A histidine, set in a helix close to two phenylalanines, marked one end of a site on a Microbacteriaceae antibiotic biosynthesis monooxygenase. From there the site ran along helices and a strand to a loop bearing an aspartate. The starting design, a 73-residue minibinder, laid two helices across this surface.

Target sequence: MPDSADPVTLIATFRAQQGQGSTVMSLISAYGEVVRAEPGNIFFDIYTDRDDSHAFVIIERYQNHDAFQQHLGGAAGAEFNSHLGPLIEGDGSELQFLRMAP

Starting design: QRERERERERERERERARRELEAVLRAIAENLERIIEDLGGSPEERRRFYRMQARPIEQYARYVGVPDFRFDR

Co-folded model of the target and the binder:
């Protein structure tokens, strides 16, 4: 079991449906402003692949597990996901949680 | 014998931590389910939204050592 005080760092990925890249970028950019205002968010950095503007990569870090849990349960994220769902391939973001190198 | 007692104590502590974490995840899932219900929509739209919420929570649950956690349970 990880220590609840440990920072949480992750990569989130998803791919916008063909033709929806700009719409998704606008949506995630607006949501990113809300996430960065969360007390426990350290950063929320939005990227697309250099060669594929539909392939989104978000790099995130939260102060601890409590902060990430508050983020997961937030209404703003639920609203964002309700708008994002029809615009992307698949059933949501893939998450990859990271460990700091020794 | 003292070593066995210390090992049992650590096991109980791990199990307590797991139960507490599962309870936190359950509370999050229940609150999000209410938000999903309040948004309305067609049955298809609600199923898609449900999966969009469930996926990240279940992925996080695996990361924190509760791999059997399911959003709808």
């Amino acid at each position: 079991m990880p220590d609840s005080a440990d920072p949480v760092t992750l990569i989130a990925t998803f791919r916008a449906q063909q033709g929806q890249g700009s719409t998704v970028m606008s949506l995630i950019s607006a949501y990113g402003e809300v996430v960065r205002a969360e007390p426990g968010n350290i950063f929320f950095d939005i990227y697309t692949d250099r060669d594929d503007s539909h392939a989104f990569v978000i790099i995130e870090r939260y102060q601890n597990h409590d902060a990430f849990q508050q983020h997961l349960g937030g209404a703003a994220g639920a609203e964002f996901n309700s708008h994002l769902g029809p615009l992307i391939e698949g059933d949501g973001s893939e998450l990859q949680f990271l460990r700091m190198a020794p | 014998q003292r070593e066995r007692e210390r090992e049992r104590e650590r096991e109980r502590e791990r199990e307590r931590a797991r139960r507490e974490l599962e309870a936190v995840l359950r509370a999050i899932a229940e609150n999000l389910e209410r938000i999903i219900e309040d948004l309305g929509g067609s049955p298809e739209e609600r199923r898609r939204f449900y999966r969009m919420q469930a996926r990240p929570i279940e992925q996080y649950a695996r990361y924190v050592g509760v791999p059997d956690f399911r959003f709808d349970r």

All structures and effects described here came from computational prediction, and none was measured. Each mutant was made from the best design so far, called the template, and compared with it. The binder residues discussed lie between positions 17 and 64; M1, P2, V8 and residues from 65 onward belong to the target.

## Mutant 1

With M52R and Q59L in the second helix, the design was expected to be a much weaker binder. M52 had lain against target N81, L84, G85, I88, D91 and G92. Arginine hydrogen-bonded to the backbone of G85 and G90 but left L84 and I88, nonpolar neighbors that probably suited methionine better. Leucine at 59 still touched L95, but its side chain could not supply glutamine's hydrogen bonds to the S93 and L95 backbone. Either loss could have mattered, and the starting design remained the template.

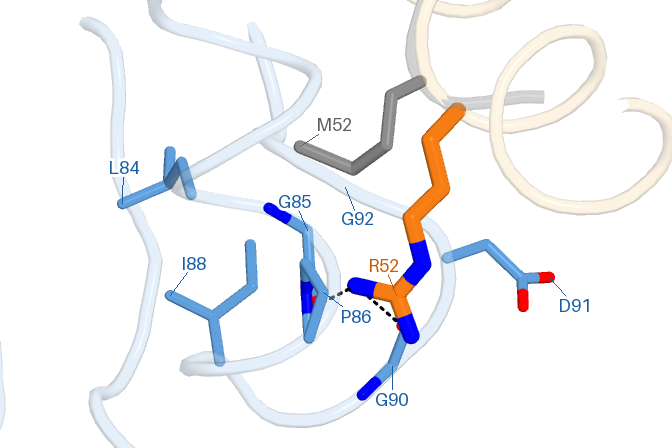
M52R near target L84, G85, I88 and D91, with the old side chain gray, the new one orange and target residues blue. Each close-up shows one of several predicted models, with close polar atoms joined by dashes; the text counts only contacts that most of the models share.

## Mutant 2

F49Y and Q59R left the predicted binding about the same. Tyrosine kept phenylalanine's contact with target S82 but lost A78 and N81. Arginine at 59 gave up the bond to S93, retained the one to the L95 backbone and reached F97. Its ability to donate a hydrogen bond may have let it stand in for glutamine. Neither replacement was kept.

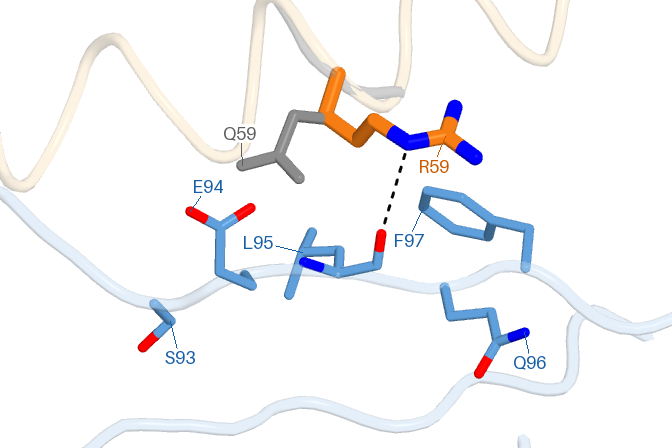
Q59R beside target S93, L95 and F97.

## Mutant 3

The mutant carrying F49I and R51K was expected to be a stronger binder. Isoleucine touched only target S82, where phenylalanine had also met A78 and N81. Lysine merely grazed D91, with which arginine had formed a salt bridge. These thinner contacts did not explain the gain, though they suggested that neither the ring nor the bridge was essential. This mutant became the template.

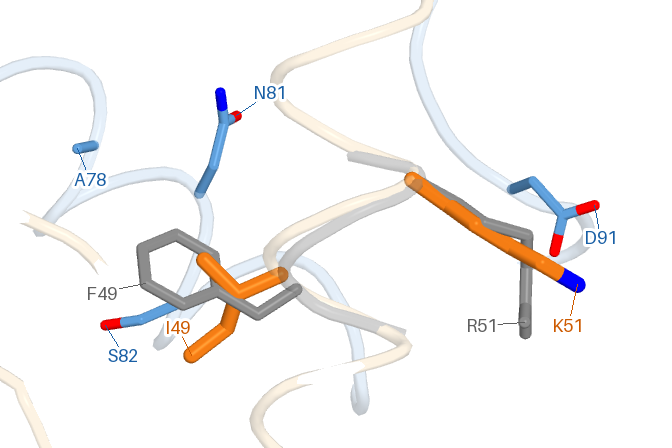
F49I and R51K with target A78, N81, S82 and D91.

## Mutant 4

Pairing R48I with Q59R produced a design expected to bind about as well as the template. R48 had rested on target G85 and P86, and the shorter isoleucine reached only G85. Arginine at 59 again preserved the hydrogen bond to the L95 backbone and added contact with F97, with no evident net benefit. The template stood.

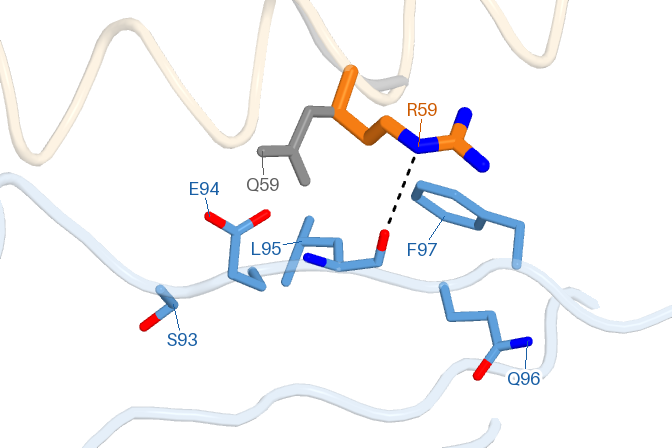
Q59R along the target stretch from S93 to F97.

## Mutant 5

A weaker binder was expected from I57F together with Q59L. Phenylalanine met target L72, as isoleucine had, so its bulk brought no new partner. Leucine at 59 stayed against L95 but lost the backbone hydrogen bond. Both mutants containing Q59L had fared poorly, which pointed to a need for a donor facing this strand, although the replacement was never tested alone. The pair was discarded.

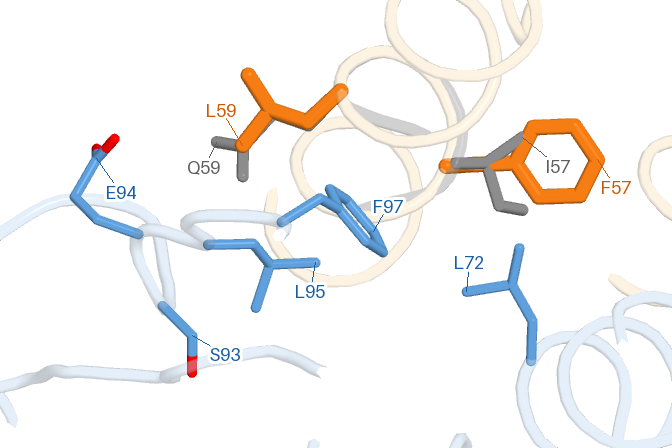
Q59L and I57F with target L72, S93, L95 and F97.

## Mutant 6

L32V in the first helix and P56N in the second gave what was expected to be a stronger binder. Valine kept leucine's contact with target G73, and asparagine kept proline's with L95. Nearby, binder N31 gained a hydrogen bond to the G73 backbone. The smaller valine may have let the first helix settle closer, while removing proline, which lacks a backbone NH, may have steadied the second. Their contributions could not be separated, and both entered the template.

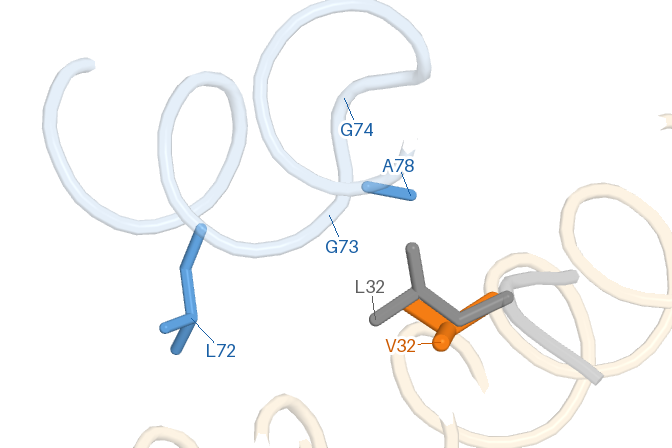
L32V near target L72, G73, G74 and A78.

## Mutant 7

After Q53D and Y63F, the design was expected to be a weaker binder. Aspartate retained glutamine's hydrogen bond to target N81 but no longer reached A78. It also brought negative charge toward a site that already held acidic residues. Phenylalanine at 63 lay against H65 and F97 just as tyrosine had, so the clearer change in contacts was at 53, though the missing hydroxyl could also have mattered. The template was retained.

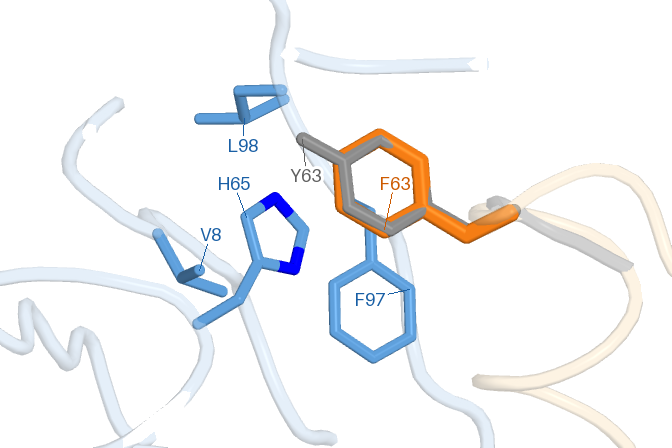
Y63F beside target H65 and F97.

## Mutant 8

A17G and E20Q made little difference to the expected binding. Both lay in the first helix, at the fringe of the interface. Position 17 only brushed target M1 before and after, and neither residue at 20 had a lasting partner on the target. With so little contact at stake the result was unsurprising, and neither was carried forward.

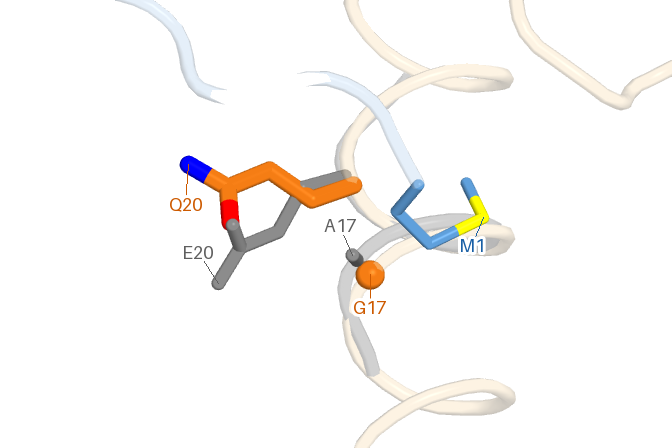
A17G and E20Q with target M1.

## Mutant 9

The combination of L21A and Q53N was expected to make a weaker binder. Alanine still touched target M1, as leucine had. Asparagine, like aspartate before it, held the hydrogen bond to N81 and lost A78. Because asparagine is neutral, the shared result suggested that side-chain length mattered more than charge at 53, although each mutant carried a second replacement. The template did not change.

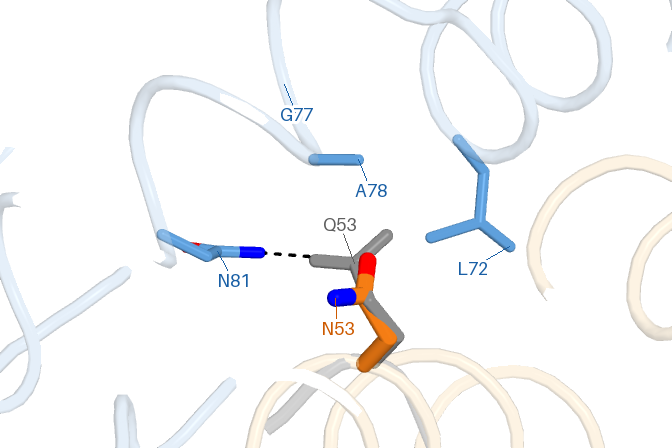
Q53N near target A78 and N81.

## Mutant 10

N56H with Y63M also yielded a design expected to be a weaker binder. Histidine kept the contact with target L95 and added hydrogen bonding to S93, including its backbone. However, binder Q59 lost its own bond to S93 while gaining one to E94, and binder M52 slipped off L84. Methionine at 63 still met H65 and F97, but without an aromatic ring. The new polar contacts apparently did not offset these changes, and the mutant was set aside.

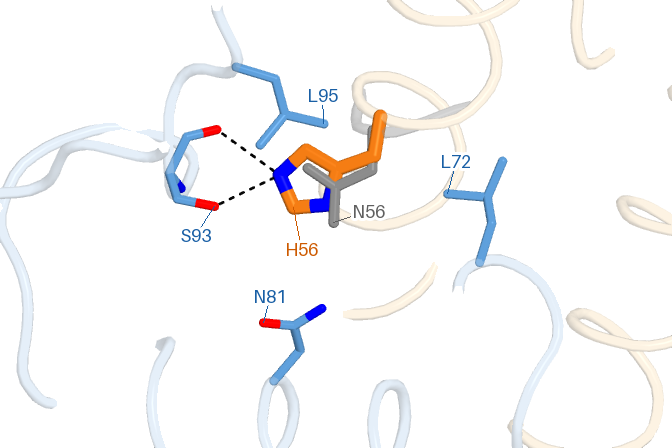
N56H with target L72, N81, S93 and L95.

## Mutant 11

When Y60M and Y63M were combined, a much weaker binder was expected. Y60 had hydrogen-bonded to target H65 and Q69 while nestling among those residues, F68, L72 and F97. Y63 had covered H65 and F97 beside it. The mutant could not be placed on the target with confidence, so its contacts were unknown. Flexible methionines probably could not replace the flat rings and the Y60 hydroxyl, and the template kept both tyrosines.

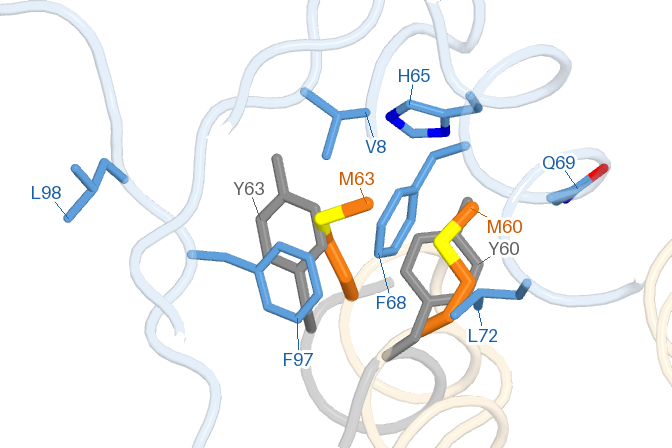
Y60M and Y63M with target H65, F68, Q69, L72 and F97.

## Mutant 12

The R48W and Y60T mutant was expected to be a weaker binder than the template. Tryptophan kept arginine's contacts with target G85 and P86 and extended to D91. Threonine touched only F68 and L72, losing F97 and the hydrogen bonds to H65 and Q69. Although it has a hydroxyl, it was presumably too short to put that group where tyrosine had. Contacts gained elsewhere did not appear to compensate, and the pair was dropped.

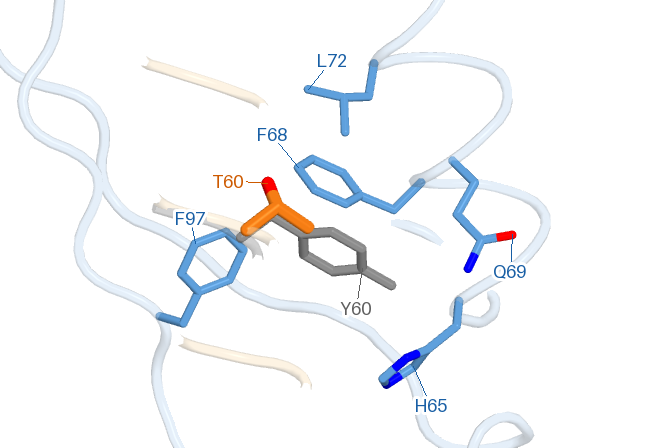
Y60T among target H65, F68, Q69, L72 and F97.

## Mutant 13

With R55K and I57V, binding was expected to be essentially unchanged. Lysine kept the salt bridge to target E94 and added one to D91, but lost arginine's contact with G92 and its bond to the S93 backbone. Either positive residue seemed to suit this acidic patch. Valine at 57 drew back from L72, while the first helix exchanged several contacts for others. Gains and losses may have balanced, and the template stayed.

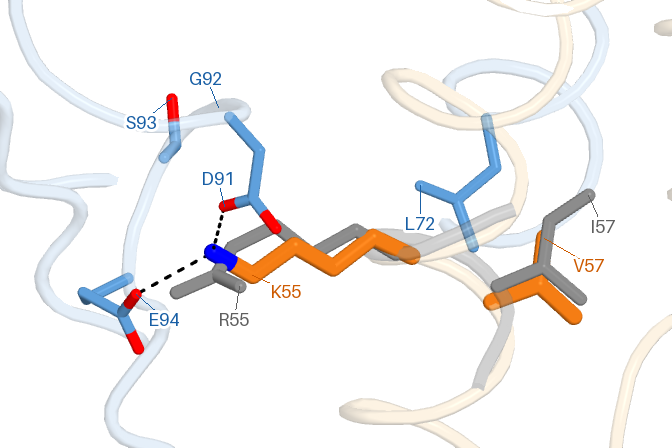
R55K and I57V with target L72, D91, S93 and E94.

## Mutant 14

I28R and Y63F resulted in a design expected to be a far weaker binder. Arginine kept isoleucine's contact with target Q69, reached Q70 and formed a salt bridge with D66, but binder N31 lost its bond to the G73 backbone. Phenylalanine again retained H65 and F97. A long charged residue at 28 may have disturbed the seating of the first helix, though Y63F had also appeared in an earlier unfavorable mutant. Neither was adopted.

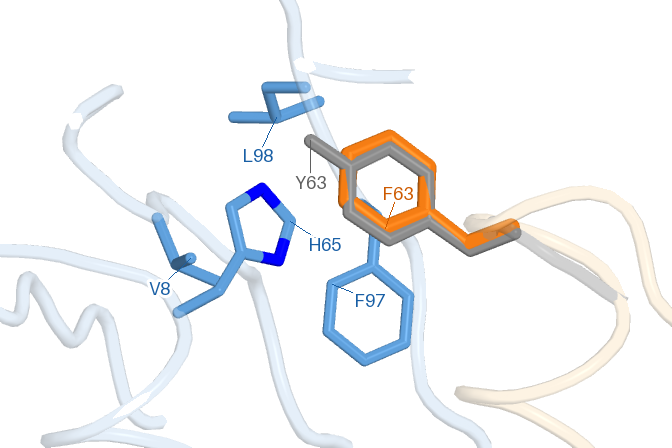
Y63F near target V8, H65, F97 and L98.

## Mutant 15

From I49L and V64A came a design expected to be a stronger binder. Leucine kept target S82 and recovered A78 and N81, which isoleucine had not reached. It also favors helices more than isoleucine does, as alanine does relative to valine. Position 64 remained marginal, skimming M1 and P2 as well as H65, and binder Y63 gained contact with P2. A better fit at 49 was a plausible but unproven cause. Both replacements joined the template.

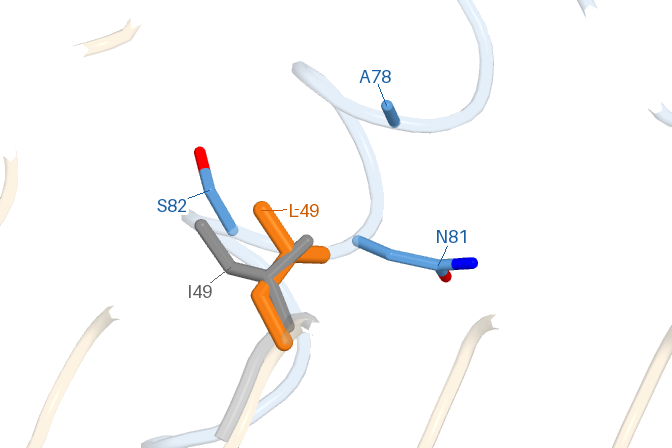
I49L against target A78, N81 and S82.

## Mutant 16

Introducing I28L and I35P into the first helix was expected to give a much weaker binder. Leucine made only glancing contact with target Q69, L72 and G73, whereas isoleucine had sat firmly against Q69. Proline lost isoleucine's contact with A75 and just grazed A78. Binder V32 and L39 also lost hold of G73 and A78, respectively, consistent with proline distorting the helix. The template was kept.

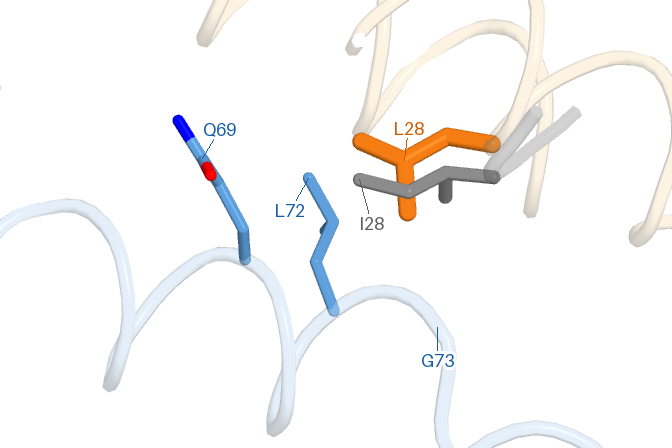
I28L near target Q69, L72 and G73.

## Mutant 17

L39S and Y60S gave a design expected to be a far weaker binder. L39 had leaned on target A78 and E79, where serine found no stable contact. Serine at 60 lost the hydrogen bonds to H65 and Q69 and only brushed F68, L72, L95 and F97. Small polar residues probably left both surfaces poorly covered, and neither was retained.

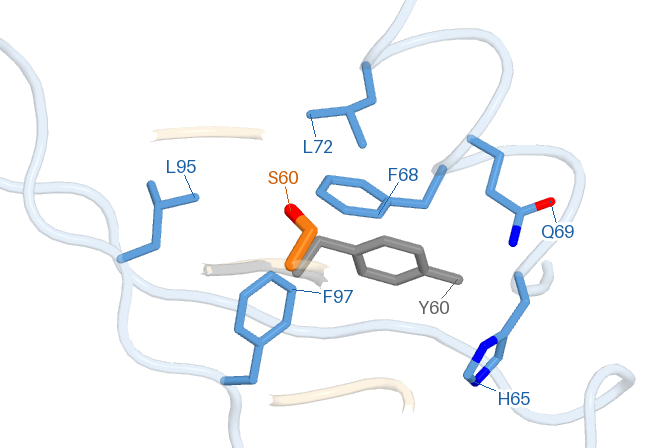
Y60S with target H65, F68, Q69, L72, L95 and F97.

## What the predictions favored

Mutant 15 was the best overall, differing from the start by L32V, F49L, R51K, P56N and V64A. It was expected to be a much stronger binder than the starting design, and its interface was modelled with confidence.

Final design: QRERERERERERERERARRELEAVLRAIAENVERIIEDLGGSPEERRRLYKMQARNIEQYARYAGVPDFRFDR

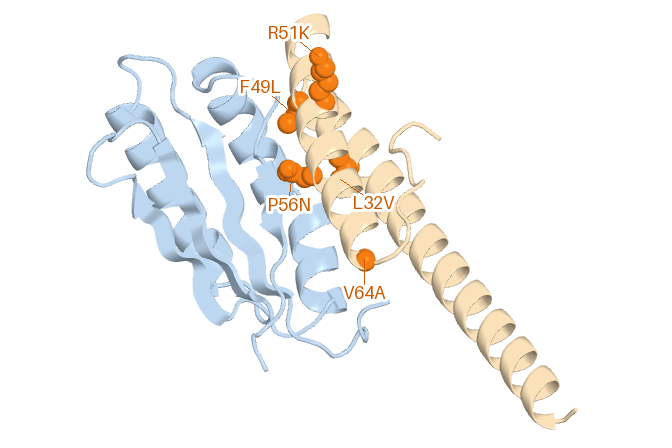
The final complex, with the target pale blue, the binder pale orange and side chains that differ from the start as orange spheres.

Because replacements came in pairs, preferences at single positions remained inferences. The predictions most clearly favored tyrosine at binder position 60, filling the space among target F68, L72 and F97 and hydrogen-bonding to H65 and Q69, with another tyrosine beside it at 63. They favored methionine at 52 against L84, leucine at 49 across A78, N81 and S82, and glutamine at 53, long enough to reach both A78 and N81.

Along the target strand, they favored a hydrogen-bond donor at 59, either glutamine or arginine, and a positive residue at 55 facing E94. Lysine served at 51, where it formed a salt bridge with D91 in the final model. In the first helix, nonpolar I28, V32, I35 and L39 covered the target from Q69 to E79.

The predictions disfavored mutants with the tyrosine at 60 or 63 replaced, a shortened side chain at 53, arginine at 28 or 52, leucine at 59, or proline at 35. Extra hydrogen bonds and salt bridges did not by themselves signal improvement; the favored designs kept the central contacts and adjusted the residues around them.